Researcher: The target is a metallo-beta-lactamase domain-containing protein from the PVC group. Its site, built mostly from loops, mixes aromatic rings with acids and histidines. A binder has to cover greasy surface while paying for any polar groups it takes away from water.

The target sequence: MIIHTIVSGPFQTNAYVISCPATLQAAIIDPAPGSAPAIIDYLTKNHLLASKILLTHSHWDHIADVAPLKNKYKIPVYVHLLDANNVENPGSDGLPCWIDIEGTKPDHYVKAGEKVPVGNATFEVIETPGHTPGGICFYSQEEQLLFSGDTLFKGTIGNLSFPTARPSLMWGSLSKLARLPPDTRVLPGHGEATTIGAEEWLERAEEFFGN

The starting minibinder, 74 residues long: MKNSDLSGLSREERIQFIRDMGAQLYDYARAHVGDLRTDEEILESFMNLVKGHDVGLTDEEVREIMREVISERN

Computed backbone of the complex, before any changes:
């Protein structure tokens, strides 16, 4: 699995293009504001076949370029049901937004344990509510990859004070991630990559961030 | 700049609009990304957000407004 990161938008959000070298199948993860042109250029230059859009959560800086990419490639959009309304109606979650974002009706409402193929790789959905009600991670044990969205960052966690947040659920969500193999590479919605094992505080996250 | 029309605003009103937007963006950015991004990265993100819109202020003026917003929070 090849991972290409495109950092864009006012909060320098990590959009990912992941591709299977054997099949040239690709998935787009969290297309941030202004990421679509760079995503399109990367897919074209590398002869990749866009197959799906995967959303870790629905905050506008992770969904802003879904519509142009879906319209261009005619590919399905995957999100958790509890975050789907803000994908279809951006701004309905009550967060301030300074850009116009076209809504998109999601094609698939994923849930815990659901398997999503990208070429020869398979990603399992882990439900990680906290930062948003429908926050999820995409996990591949075989690829040793976790796309954590805004649940887990290098050295910290996603904000729990935004509208719709479920702060009390974050600790259970982080405990699920703490149990993953320590060599699992974490690719967050913001900031640098890390590993599960490098975040040694993770099993005690509530002690550090809960108050 | 979500379809906002600034053409009917005085210069002072444009300054205040940009200041209010910058303050809200900075506070949201710190809440969203914390220490993962520097003040300069957030400032440049604000400049990119405003770029391409006719706000009736120079880039230097907008940048100075944003620096004042950031300074007030540090």
């Amino acid at each position: 699995m090849i991972i290409h990161t495109i950092v864009s938008g006012p909060f320098q959000t990590n959009a990912y293009v992941i591709s299977c070298p054997a099949t040239l199948q690709a998935a787009i993860i969290d297309p941030a504001p202004g990421s679509a042109p760079a995503i399109i250029d990367y897919l074209t230059k590398n002869h990749l076949l866009a197959s799906k859009i995967l959303l870790t959560h629905s905050h506008w800086d992770h969904i802003a370029d879904v519509a142009p990419l879906k319209n261009k490639y005619k590919i399905p959009v995957y999100v958790h049901l509890l975050d789907a309304n803000n994908v279809e109606n951006p701004g309905s979650d009550g967060l301030p937004c300074w850009i116009d974002i076209e809504g998109t009706k999601p094609d698939h409402y994923v849930k815990a344990g659901e398997k999503v193929p990208v070429g020869n790789a398979t990603f399992e959905v882990i439900e990680t509510p906290g930062h948003t009600p429908g926050g999820i991670c995409f996990y591949s044990q075989e690829e040793q990859l976790l796309f954590s969205g805004d649940t887990l960052f290098k050295g910290t966690i996603g904000n729990l004070s935004f509208p719709t947040a479920r702060p009390s659920l974050m600790w259970g969500s982080l405990s699920k991630l703490a149990r993953l193999p320590p060599d699992t590479r974490v690719l967050p919605g913001h900031g640098e990559a890390t590993t599960i094992g490098a975040e040694e505080w993770l099993e005690r996250a509530e002690e550090f961030f809960g108050n | 700049m979500k379809n906002s029309d600034l053409s009917g605003l005085s210069r002072e009103e444009r300054i205040q609009f940009i200041r209010d937007m910058g303050a809200q963006l900075y506070d949201y950015a710190r809440a969203h990304v914390g220490d993962l991004r520097t003040d300069e990265e957030i400032l440049e993100s604000f400049m990119n957000l405003v770029k391409g819109h006719d706000v009736g202020l120079t880039d230097e003026e907008v940048r100075e407004i944003m620096r004042e917003v950031i300074s007030e929070r540090n």

Modeller: All structures and binding effects discussed here are computed, not measured in a laboratory. Each trial is made from and compared with the template, meaning the best design so far.

Researcher: What comes of H to Q at position 32 with S to H at position 45?

Modeller: Predicted affinity is lower, so the start remains the template. Binder H32, in helix 1, lies against target F11 and F162 and hydrogen-bonds to D61, D150 and H190. Binder S45, in helix 2, bonds to the backbone of target P10. The variant cannot be placed reliably, so its new contacts are unknown.

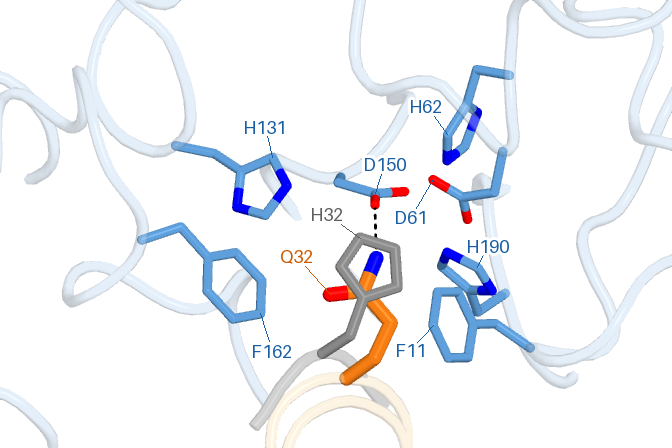
H to Q at binder position 32, with the old side chain gray, the new one orange, and target residues including D61, D150 and H190 blue. Only one of the repeated predictions is pictured each time, with dashes for its possible hydrogen bonds; a bond that most other predictions lack is treated as absent in the text.

Researcher: And Y to V at position 28 with E to R at position 41?

Modeller: The pair is predicted to be deleterious. From helix 1, binder Y28 touches target F11, L95, W98 and F162, while E41 in helix 2 meets target Q12. Valine may be too short to span that hydrophobic patch, but there is no dependable structure to confirm it.

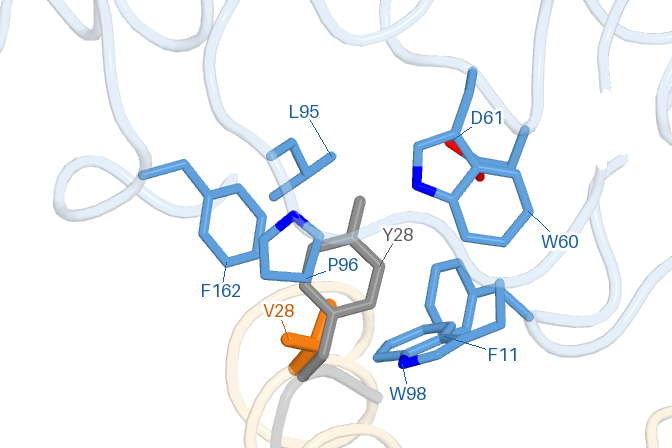
Y to V at binder position 28, with target F11, L95, W98 and F162.

Researcher: What about K to R at position 2?

Modeller: It is predicted to be neutral, and lysine stays. Binder K2, in the opening loop, makes a backbone-to-backbone hydrogen bond with target W98 and rests against I99 and D100. Arginine instead forms a salt bridge with target D100, apparently an even exchange.

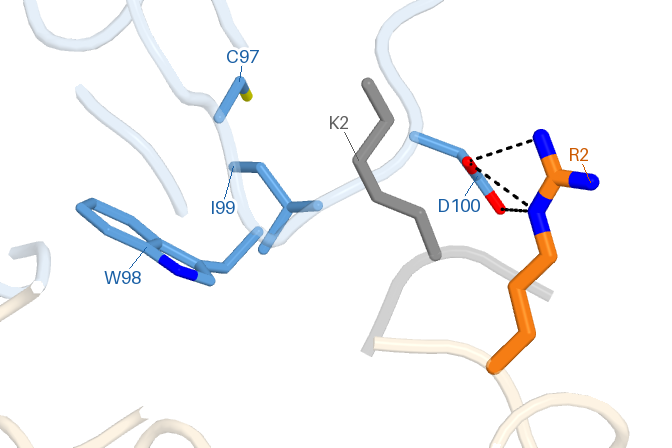
K to R at binder position 2, beside target W98, I99 and D100.

Researcher: How does L to F at position 25 fare with H to I at position 32?

Modeller: The modelled interface improves greatly, and this becomes the template. In helix 1, binder L25 reaches only target W98, whereas phenylalanine also covers P10 and F11. Binder I32 gives up histidine's hydrogen bonds but still touches target F11, F162 and H190. Broader nonpolar packing and less burial of polar groups could both contribute; this trial cannot separate them.

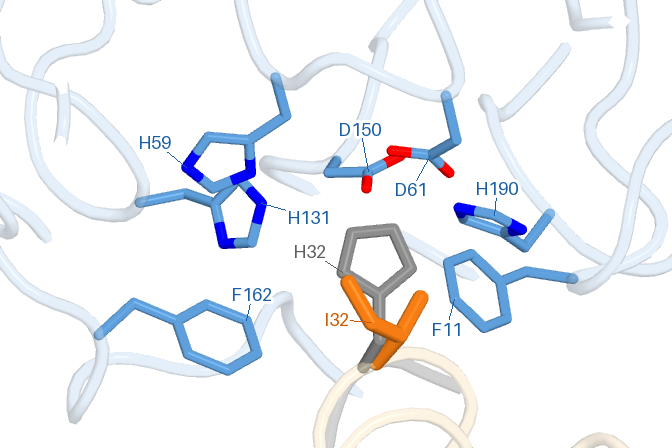
H to I at binder position 32, among target F11, D61, D150, F162 and H190.

Researcher: What follows from A to I at position 29 and I to K at position 32?

Modeller: A large predicted loss. Binder position 29, in helix 1, touches target F11 either way. Lysine keeps isoleucine's packing partners and adds salt bridges to target D61 and D150, plus a hydrogen bond to H59. Those bonds may not repay the cost of burying a charge, or isoleucine may fit poorly at 29.

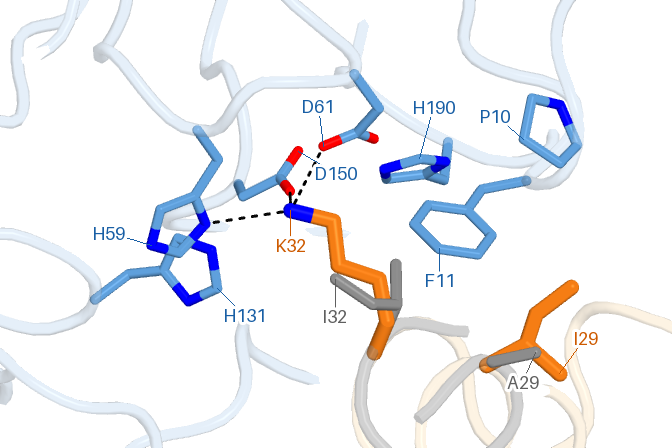
I to K at binder position 32 and A to I at position 29, with target F11, H59, D61 and D150.

Researcher: And M to V at position 21 with A to Q at position 29?

Modeller: This variant is much less likely to bind, by the model. In the template, helix 1 sets M21 against target W98 and A29 against target F11. Valine is shorter than methionine and less suited to helices, and glutamine brings polar bulk. With no trustworthy pose, either explanation is conjecture.

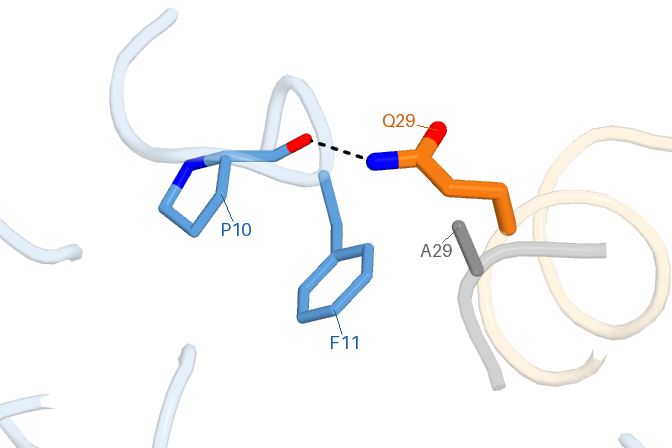
A to Q at binder position 29, near target P10 and F11.

Researcher: What about M to W at position 1 with A to S at position 29?

Modeller: Predicted affinity is lower. Binder M1's backbone hydrogen bond with target W98 gives way to packing against that residue. Serine still touches target F11, though its hydroxyl may suit the ring less than alanine's methyl does. Either change could be responsible.

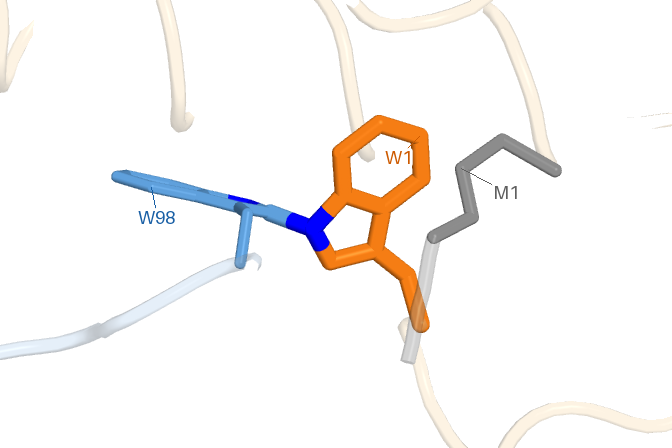
M to W at binder position 1, beside target W98, with the old binder laid onto the new pose.

Researcher: What does A to P at position 31 do?

Modeller: The modelled interface deteriorates sharply. Binder A31 makes a backbone hydrogen bond to target N159 and nestles against F162. Proline lacks an amide hydrogen and restricts the backbone, so it probably distorts this part of helix 1, although no reliable pose shows how.

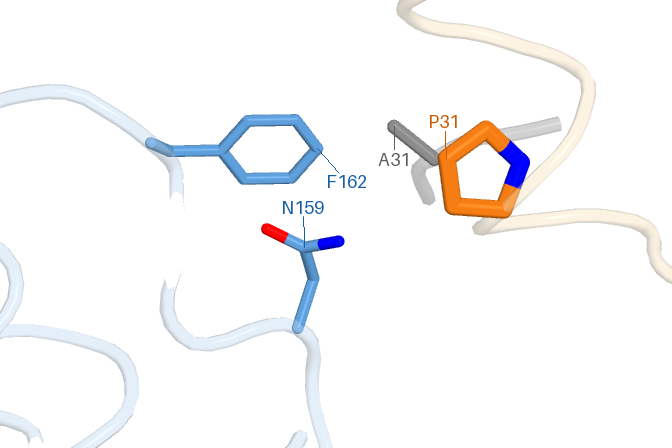
A to P at binder position 31, with target N159 and F162.

Researcher: And M to A at position 21?

Modeller: That is a predicted loss. Binder M21 leans on target W98, while alanine holds no lasting contact with the target. Binder M1 also loses its backbone bond to that tryptophan. Since this change comes alone, it suggests that methionine's reach matters.

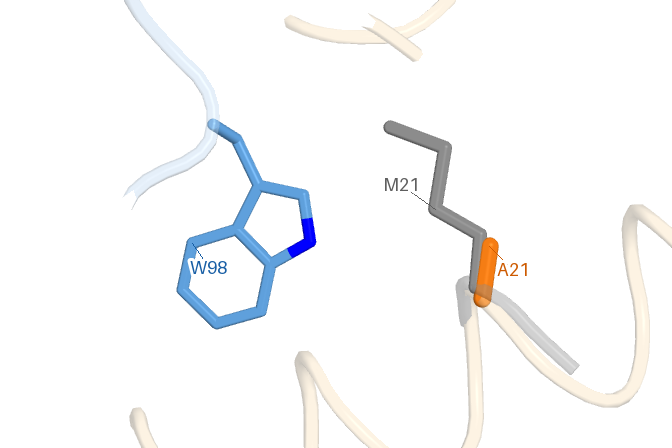
M to A at binder position 21, beside target W98.

Researcher: How about M to F at position 1 with F to L at position 25?

Modeller: Together they are predicted to be deleterious. Binder position 1 keeps its backbone bond to target W98, but leucine at 25 touches only target P10, losing F11 and W98. That points toward the ring at 25 being useful, without isolating it.

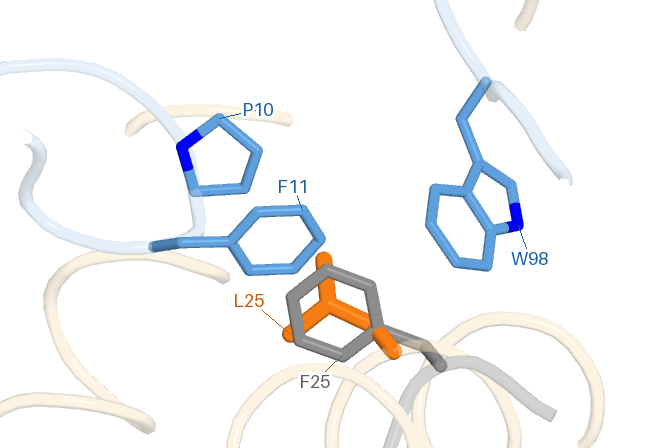
F to L at binder position 25, with target P10, F11 and W98.

Researcher: What happens with L to P at position 36 and R to S at position 37?

Modeller: The modelled interface deteriorates. Both sit in the loop between binder helices 1 and 2. Leucine covers target F153 and H190, whereas proline only grazes Q12. Serine still hydrogen-bonds to target Q12 but lacks arginine's packing and its bond to the backbone there. The loop plausibly loses grip at both positions.

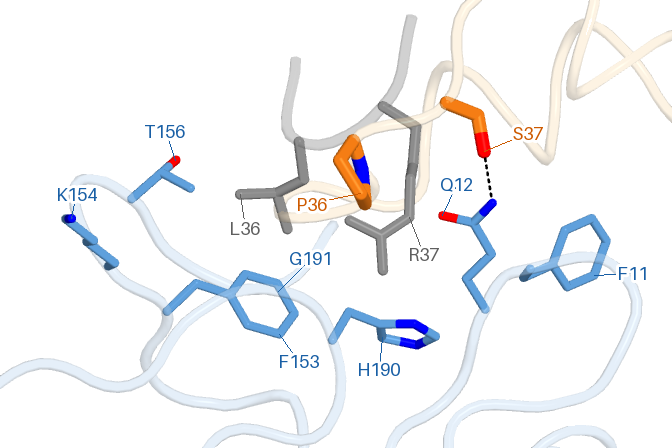
L to P at binder position 36 and R to S at position 37, near target Q12, F153 and H190.

Researcher: And S to Y at position 4 with I to L at position 32?

Modeller: Predicted affinity is higher, and both changes enter the template. Binder position 4, in the opening loop, has no persistent target contact before or after. Leucine at 32 keeps target F11 and F162 but drops H190. The contacts do not explain the gain, though leucine's greater preference for helices might contribute.

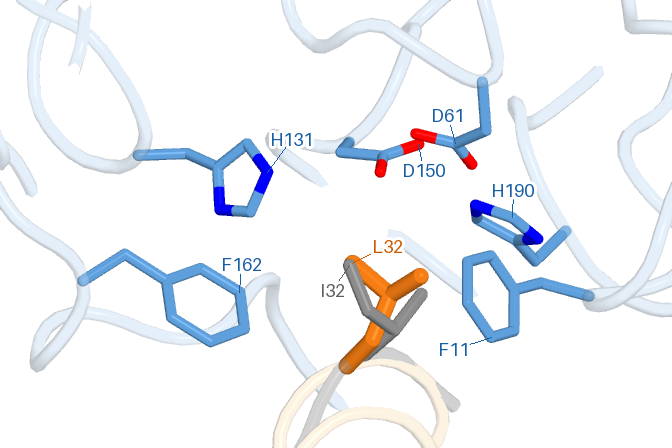
I to L at binder position 32, with target F11, F162 and H190.

Researcher: What of Q to I at position 24 with A to T at position 31?

Modeller: The predicted loss is large. In the template, binder Q24 lies against target W98, and binder A31 meets target N159 and F162. Both replacements branch close to the backbone, which could strain helix 1 or crowd the interface, but the variant's placement is too uncertain to tell.

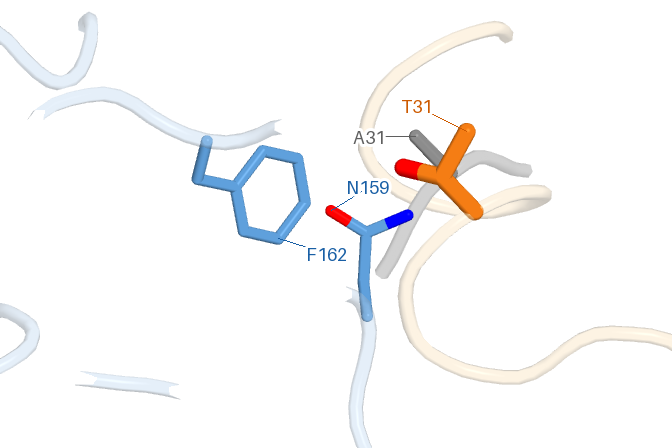
A to T at binder position 31, beside target N159 and F162.

Researcher: How does R to M at position 37 fare?

Modeller: It is predicted to be beneficial and joins the template. Arginine hydrogen-bonds to target Q12 and rests against it. Methionine forgoes the bonds, keeps the packing and also reaches target F11. A flexible nonpolar chain seems to earn more beside that ring than polar bonds that compete with water.

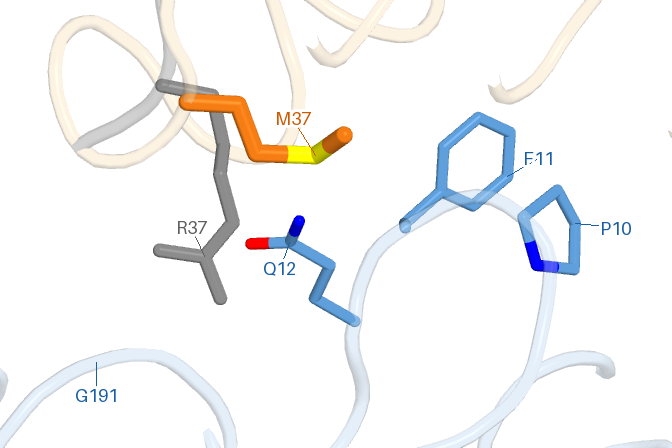
R to M at binder position 37, near target F11 and Q12.

Researcher: And Y to L at position 28 with L to F at position 49?

Modeller: The variant is less likely to bind, by the model. Binder position 28 still touches target F11, L95, P96, W98 and F162, and position 49, in helix 2, still meets target W98. With the partners unchanged, the contacts leave this result unexplained.

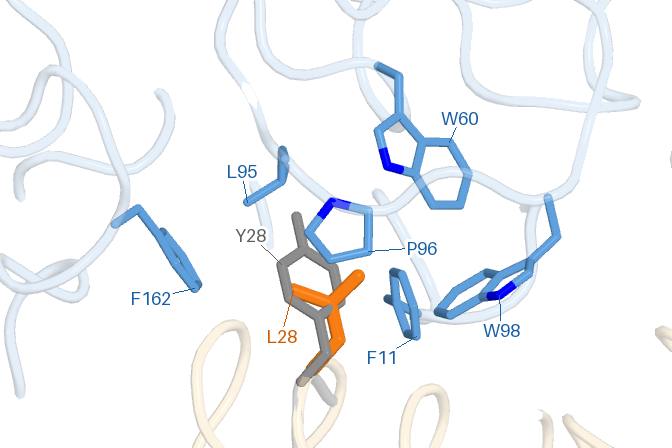
Y to L at binder position 28, among target F11, L95, P96, W98 and F162.

Researcher: What about Y to A at position 28?

Modeller: Predicted affinity is lower, so tyrosine stays. Alanine loses target L95 and P96 and only brushes F11, W98 and F162. Binder Q24 picks up target P96 and binder L32 picks up target H190, but these apparently cannot replace the ring's broad coverage.

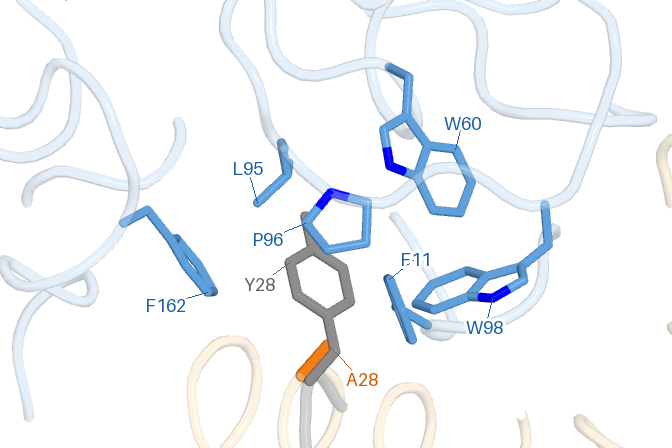
Y to A at binder position 28, with target F11, L95, P96, W98 and F162.

Researcher: Which design is best overall?

Modeller: The one carrying S to Y at position 4, L to F at position 25, H to L at position 32 and R to M at position 37. Its predicted affinity is far higher than the start's, and its interface is modelled with confidence.

Its sequence: MKNYDLSGLSREERIQFIRDMGAQFYDYARALVGDLMTDEEILESFMNLVKGHDVGLTDEEVREIMREVISERN

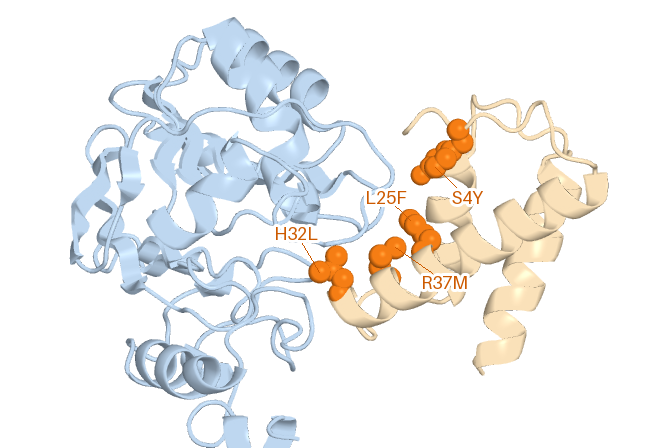
The whole final complex, with the target pale blue, the binder pale orange and the side chains that differ from the start as orange spheres.

Researcher: So what does this target want from a binder?

Modeller: The predictions favor hydrophobic coverage of target F11, W98 and F162, chiefly from binder helix 1. That means a long side chain at 21, aromatic rings at 25 and 28, and a nonpolar residue such as leucine at 32. Alanine is favored at 29 and 31, the latter with a backbone bond to target N159. In the binder's connecting loop, L36 covers target F153 and H190, and methionine at 37 reaches target F11 and Q12. Binder K2 and S45 add hydrogen bonds to the target's backbone.

Single changes support M21, Y28, A31 and M37 in the binder; the other preferences rest on paired changes and are less certain. The predictions argue against trimming 21 or 28, enlarging 29, or putting proline at 31 or 36. They also disfavor the variant with lysine at 32, even though it forms salt bridges with the target's acids.